# Mutating a minibinder against a putative isochorismatase

The target is a putative isochorismatase from bacteria.

Target sequence: MSDQSLVDREDCVLVVIDVQEKLMPVISGKERVIANTATLVRFCGICGIPVVFTEQKKLGPTVPEIKDLMRGFTAVEKLHFNCFLNDEFRDRVERLGRKTLIIAGAEAHICVAQTAIGAPPGLGVHVVADAVSSRSPDNRTIALERMREAGAVITSTEMFIYEILREAGTDEFAAVLPLVK

Starting binder: YVEDEILFFRVFHLKILVEENKGTPYAPYILYFVKRLLAMVIKDGAKEEDIQEIRQLIQILEDAAQ

Modelled complex:
């Protein structure tokens, strides 16, 4: 409880789950999820926060709006819904040494939820509610409630960004304003 | 190495930010931010090629300010 402080840029990693060409067309609010995820990736780039991407097998590549934000895009390809059951994902997260996952992507009630709930003890999990979704809005709502009850912090794109920035009036704050407005 | 990957990712997105905003009211703030980043990465021993990319971003912003 006393350790539940605001997230520090040195202590987090953005995890973008399965934002893929064959999945997103059927996701409720897909345009918002893609736009907010893109904003998160760009912000993390500017502020030096690492990003890990996953792709569920057979759902096609990550959408261009996200993939093109990376030079030399790579993703962890998986069959498990819980990303931590994939050896490559687990090794990547361990190598980064960050203690808090910031999660975006789809589907909120499947891969996102199982990853957030199934994350190893000792890792913090923040779920970006306006950057996750499901085919059904009801499943997104149920998933967010379930993840919160499991100990995940529910946040939003702008809430996370301002939490990292800490104060207005700095050069950094002004430099990233174009991303949020 | 993780720090190298992070800096590479950072420089890539700063290029986009600079190109999108070099003629806007945000440009002077981006310039100060990039200058402070340059000082930090030099102190931390960043690769010369990354340092030169950051210097180029500064030059773009300064040229646009005339």
């Amino acid at each position: 409880m006393s350790d539940q402080s605001l997230v520090d840029r040195e202590d987090c990693v953005l995890v973008v789950i399965d934002v893929q060409e064959k999945l997103m067309p059927v996701i409720s609010g897909k345009e918002r999820v893609i736009a907010n995820t893109a904003t998160l990736v760009r912000f993390c780039g500017i502020c030096g926060i690492p990003v890990v991407f996953t792709e569920q097998k057979k759902l096609g590549p990550t959408v261009p709006e996200i993939k093109d934000l990376m030079r030399g895009f790579t993703a962890v390809e998986k069959l498990h819904f819980n990303c931590f059951l994939n050896d490559e994902f687990r090794d990547r997260v361990e190598r980064l040494g960050r203690k808090t996952l910031i999660i975006a992507g789809a589907e909120a009630h499947i891969c996102v939820a199982q990853t957030a709930i199934g994350a190893p003890p000792g890792l913090g999990v923040h779920v970006v509610a306006d950057a996750v979704s499901s085919r059904s809005p009801d499943n997104r709502t149920i998933a967010l409630e379930r993840m919160r009850e499991a100990g995940a912090v529910i946040t939003s794109t702008e809430m996370f960004i301002y939490e990292i920035l800490r104060e207005a009036g700095t050069d950094e704050f002004a430099a990233v304003l174009p991303l949020v407005k | 190495y993780v720090e190298d990957e992070i800096l590479f990712f950072r420089v890539f997105h700063l290029k986009i930010l600079v190109e999108e905003n070099k003629g806007t009211p945000y440009a002077p703030y981006i310039l100060y931010f990039v200058k402070r980043l340059l000082a930090m990465v030099i102190k931390d021993g960043a690769k010369e090629e990354d340092i030169q990319e950051i210097r180029q971003l500064i030059q773009i912003l300064e040229d646009a300010a005339q």

All structures and outcomes here are computed rather than measured, and real binding may differ.

## Contacts along helices 1 and 2

How do F9Y and R10H affect the starting binder, the first parent? Binder F9 rests on target C44, G45, V51 and M70. Binder R10 touches target I46 and C47, hydrogen-bonds to the I46 backbone and lies near the target's like-charged R9.

Result: The candidate underperforms in silico. Its placement is uncertain, so neither the added hydroxyl nor the lost arginine can be singled out.

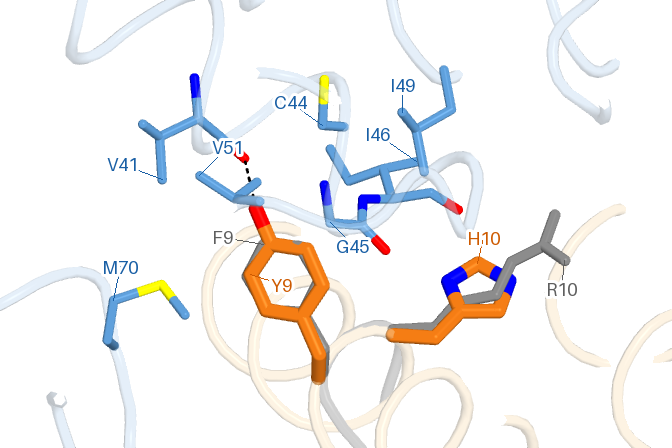
F9Y and R10H near target I46, V51 and M70, with old side chains gray, new ones orange and target residues blue. Each close-up shows one of several predicted models, with close polar atoms joined by dashes; only those that persist from model to model count as bonds in the text.

What happens with R10S and H13G? Binder R10 holds the target's I46 backbone, while H13 touches target R42, G45 and L69 and hydrogen-bonds to the L69 backbone.

Result: Predicted affinity falls sharply, and no reliable pose emerges. Serine may be too short to replace arginine, and glycine may loosen helix 1.

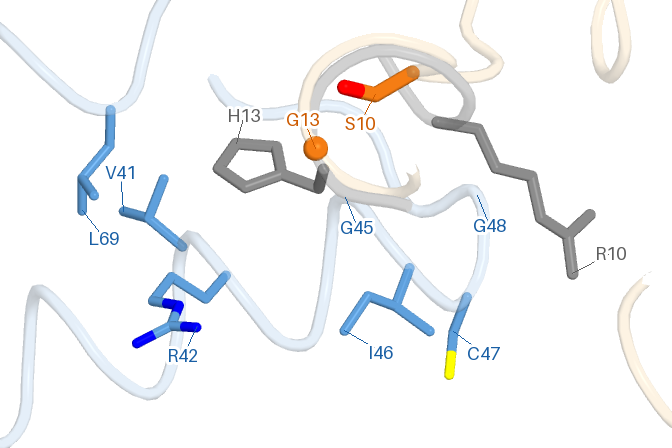
R10S and H13G, overlaid on the parent's pose, near target I46 and L69.

How does V2Q with I30F fare? Binder V2, in helix 1, meets target R95 and L96, and I30, in helix 2, meets target A175.

Result: It scores far below the parent, with no dependable structure. Added polarity at position 2 or crowding at 30 could be responsible.

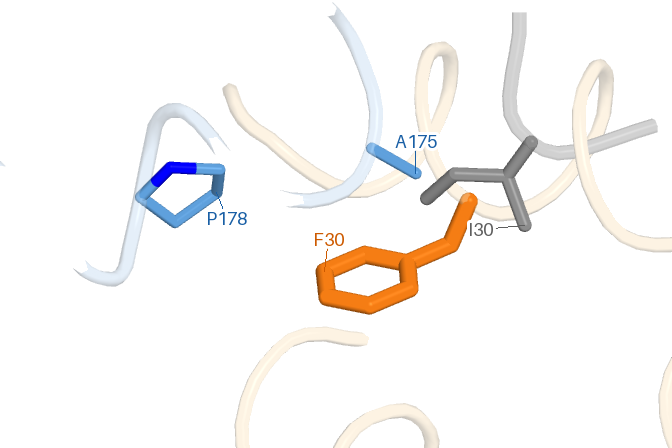
I30F beside target A175 and P178.

What does N21F do where binder N21 touches target P178?

Result: This single mutation is predicted to destabilize the complex greatly. The new contacts are unresolved, but a large nonpolar ring seems ill suited here, although aromatics often pair well with proline.

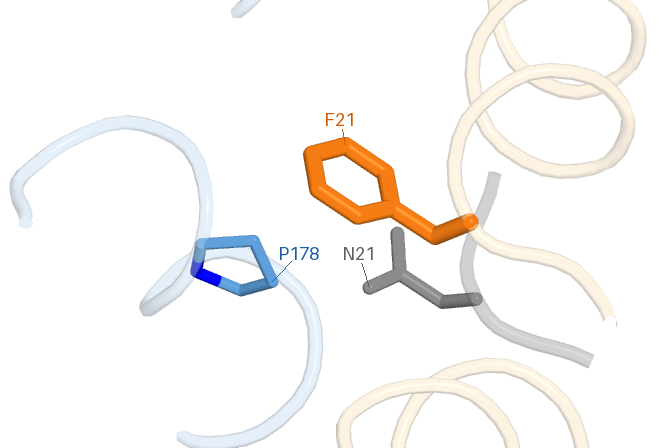
N21F beside target P178.

What if R10W and R36Y make two arginines aromatic? Binder R10 lies against target I46 and C47, and R36, in helix 2, forms a salt bridge with target D171.

Result: The candidate is predicted to bind worse and cannot be placed reliably. Tyrosine cannot form that salt bridge, and tryptophan may miss arginine's hydrogen bond.

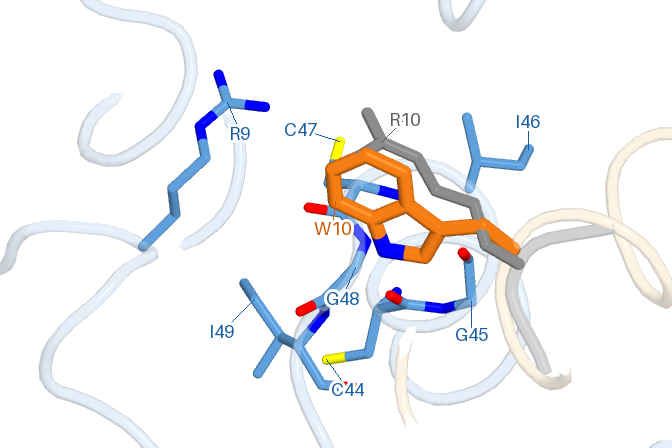
R10W, overlaid on the parent's pose, near target R9, I46 and C47.

What follows from I6R and E20F in helix 1? Binder I6 covers target G48 and P50, and E20 pairs its charge with target R42.

Result: Predicted affinity drops steeply, leaving the pose uncertain. Putting a charge on a nonpolar contact and removing a salt bridge are both plausible costs.

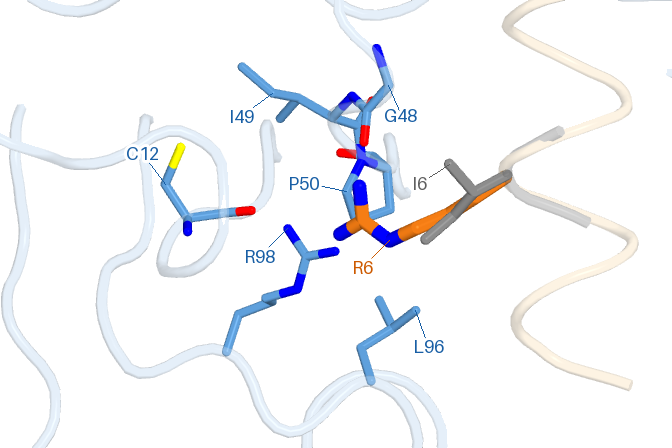
I6R, overlaid on the parent's pose, near target G48, P50 and R98.

How about F9L with F33W? Binder F9 occupies the patch around target V51 and M70, while F33, in helix 2, spans target I46, D171, E172 and A175.

Result: The pair scores below the parent, without a trustworthy pose. Tryptophan may fit the F33 site poorly, but its effect is not separated from leucine's.

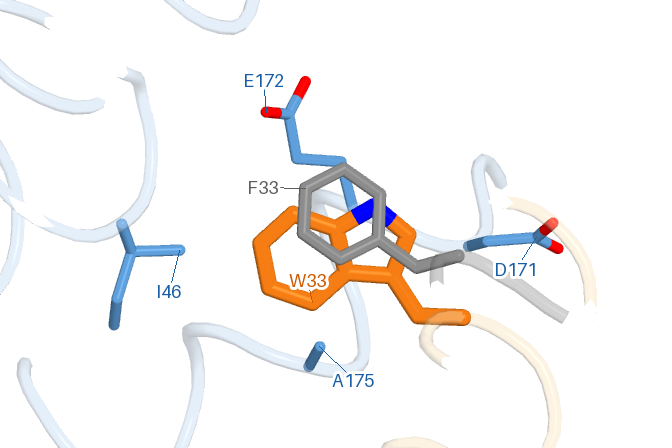
F33W among target I46, D171, E172 and A175.

What if R10W comes with V2E? Binder V2 contacts target R95 and L96, and R10 contacts target I46 and C47.

Result: This candidate underperforms badly in silico, and its contacts cannot be read. Both R10W candidates lose ground, hinting that arginine matters, though each carries another mutation.

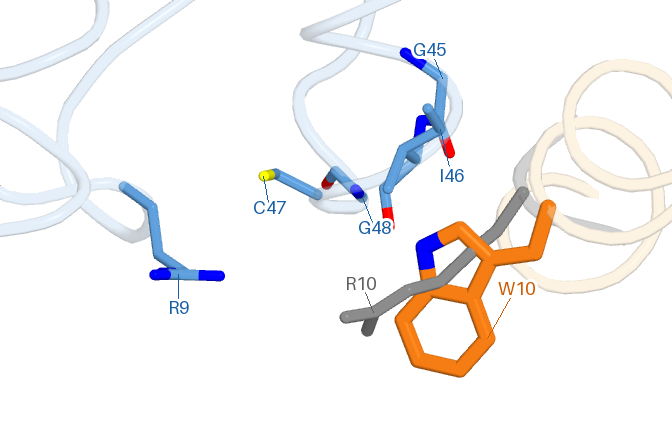
R10W near target R9, I46 and C47.

What does L17F change where binder L17 leans on target I46?

Result: Predicted affinity falls. No clear pose shows why, but a rigid ring may fit against I46 less well than the smaller leucine.

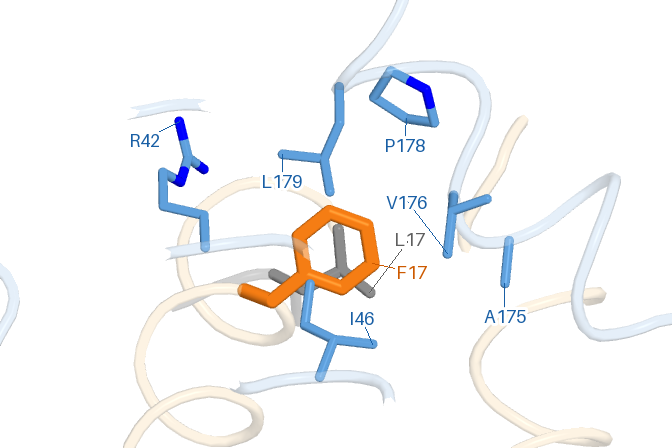
L17F near target R42, I46 and P178.

How do R10Y and N21W behave? Binder R10 hydrogen-bonds to the target's I46 backbone, and N21 sits against target P178.

Result: The candidate is predicted to bind far worse, with no settled placement. This echoes N21F, although losing arginine may contribute.

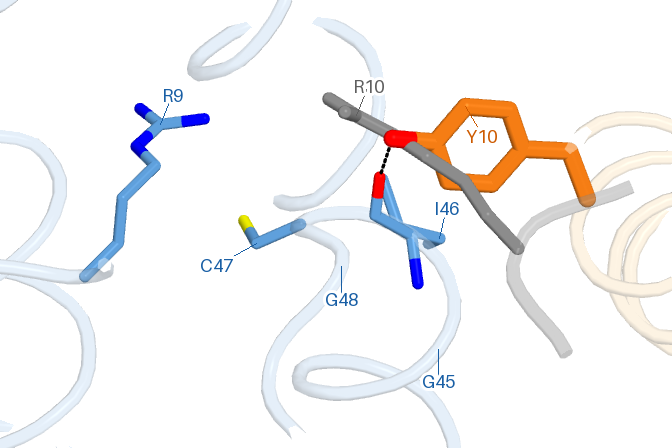
R10Y near target G45, I46 and C47.

## Helix 2 against target D171 to P178

What happens when Y32A, still in the starting binder, removes a ring that touches target D171?

Result: The candidate outperforms the parent in silico and takes its place. Binder A32 still touches D171, so the ring appears unnecessary, and alanine's preference for helices may help.

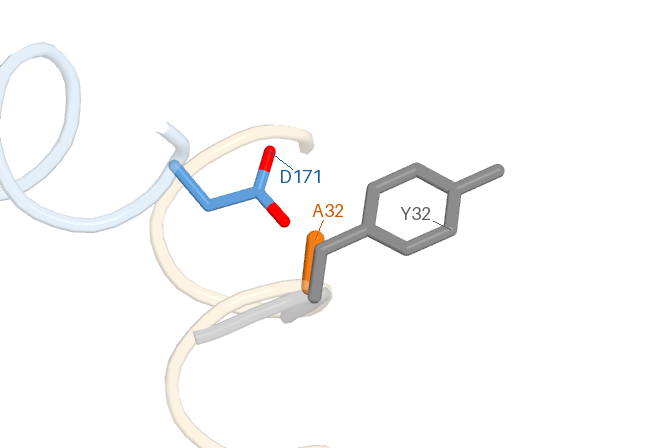
Y32A beside target D171.

What do Y26G and I30W do? Binder Y26 lies on target L177 and P178, and I30 on target A175.

Result: They are predicted to destabilize the complex severely, and the pose is doubtful. Glycine gives up packing and may weaken the helix, while tryptophan, like phenylalanine earlier, may overfill position 30.

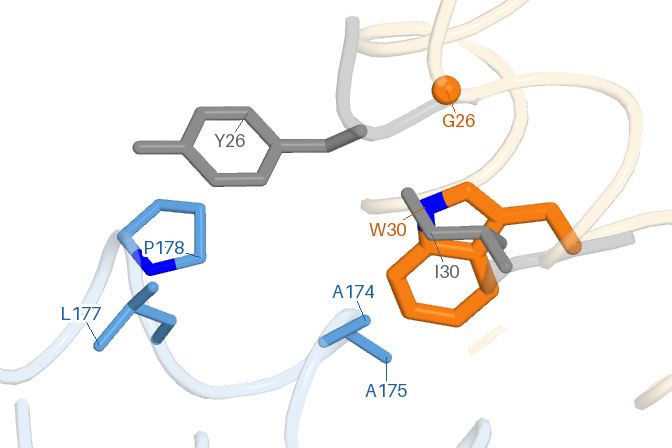
Y26G and I30W near target A175, L177 and P178.

## The ends of helix 1

How does V2L with I6S compare? In this parent, binder V2 touches target L96, and I6 touches target G48 and P50.

Result: It scores below the parent. Binder L2 only grazes L96, S6 makes no lasting contact, and F9 loses target C44. Reduced nonpolar packing is the likely cost.

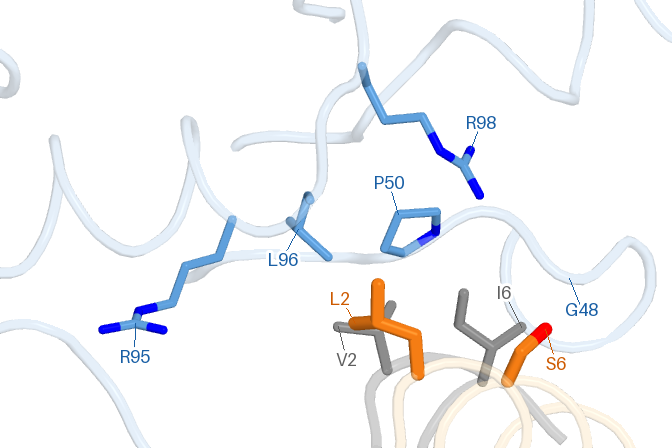
V2L and I6S near target G48, P50 and L96.

What about Y1S with N21E? Binder Y1, in the loop before helix 1, has no consistent target contact, and N21 meets target P178.

Result: Predicted affinity rises sharply, and this candidate becomes the parent. Binder S1 brushes target R95, and E21 keeps the P178 contact. These contacts do not explain the gain. Glutamate may suit the helix better than asparagine, but neither mutation is tested alone.

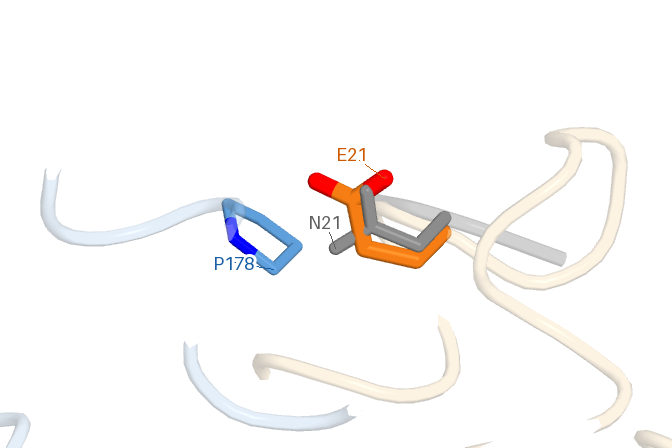
N21E beside target P178.

What is the effect of E20D and R36Y? Binder E20 forms a salt bridge with target R42, while R36 now only skims target D171 and E172.

Result: The candidate is predicted to bind worse. Binder D20 keeps the bridge, and Y36 has no stable target contact. The shorter acid may pair less comfortably, or the target's acidic patch may favor a nearby positive charge.

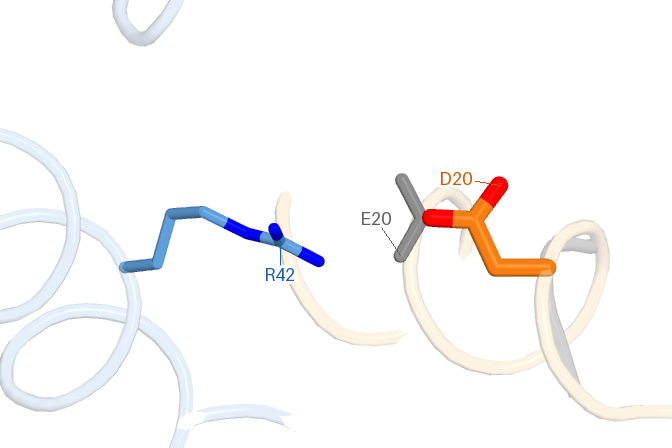
E20D beside target R42.

## The middle of helix 1

How do F9I and A32N fare? Binder F9 contacts target C44, G45, V51 and M70, and A32 contacts target D171.

Result: The candidate scores about level with the parent, which stays. Binder I9 retains only M70, and N32 still meets D171. Elsewhere, binder H13 gains target I46 while R10 loses target G45. These shifts do not clearly explain why reduced packing at position 9 is tolerated.

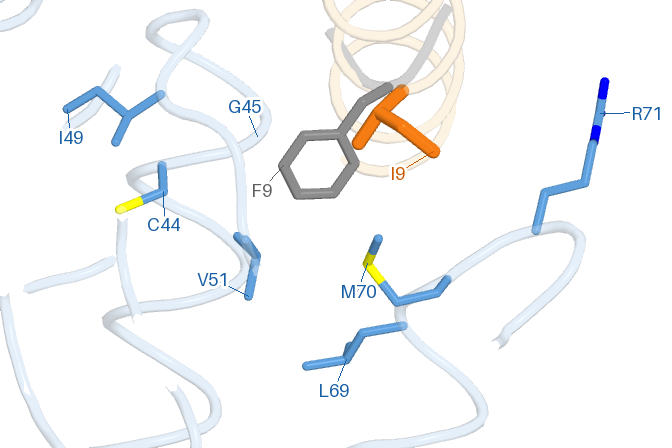
F9I near target C44, V51 and M70.

What do F8S and H13S bring? Binder F8 rests on target R71, while H13 touches target R42, G45 and L69 and hydrogen-bonds to the L69 backbone.

Result: The candidate far outperforms the parent in silico, and both mutations are kept. Binder S8 hardly reaches R71, and S13 sits against target G45 and I46. Binder I16 now meets target L69, and E53, in helix 3, forms a salt bridge with target R71. The smaller side chains may make room for these contacts, though the credit cannot be divided.

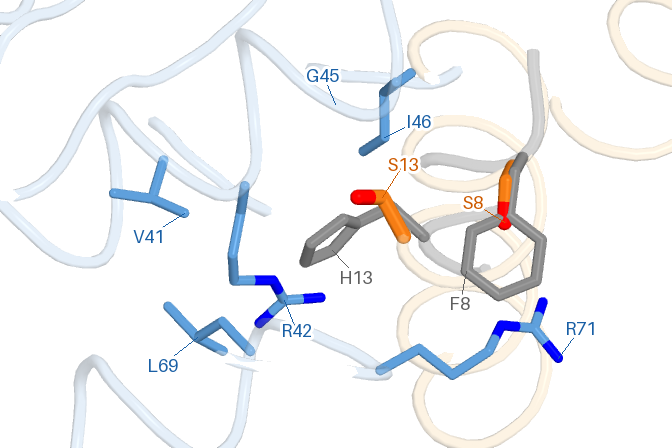
F8S and H13S near target G45, I46, L69 and R71.

## The whole interface

The best candidate carries Y1S, F8S, H13S, N21E and Y32A. It is predicted to bind far better than the start, through a confidently modelled interface.

Final binder: SVEDEILSFRVFSLKILVEEEKGTPYAPYILAFVKRLLAMVIKDGAKEEDIQEIRQLIQILEDAAQ

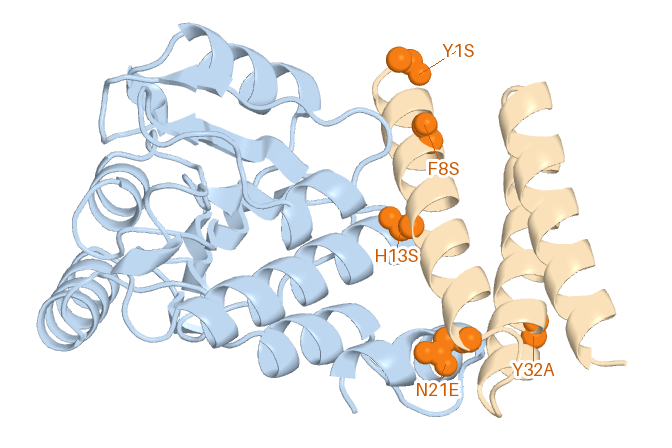
The final complex, with the target pale blue, the binder pale orange and side chains that differ from the start as orange spheres.

The predictions favor nonpolar packing along helix 1: binder V2 on target L96, I6 on G48 and P50, F9 on V51 and M70, and L17 on I46. Isoleucine at position 9 is tolerated alongside A32N. Binder F12 and L14 add packing but are never varied. On helix 2, the favored set is Y26 on target L177 and P178, a modestly sized I30 on A175, and F33 across I46 and A175.

Among polar contacts, the predictions favor binder R10 at the target's I46 backbone, despite nearby target R9, and glutamates at 20 and 53 facing target R42 and R71. They prefer alanine at binder position 32 and, as pairs, serines at 8 and 13, and serine at 1 with glutamate at 21.

They disfavor aromatic rings at binder positions 17 and 21. With less certainty, because the mutations come in pairs, they also argue against replacing R10, making positions 2 or 6 polar, enlarging 30 or 33, and putting glycine in the contacting helices.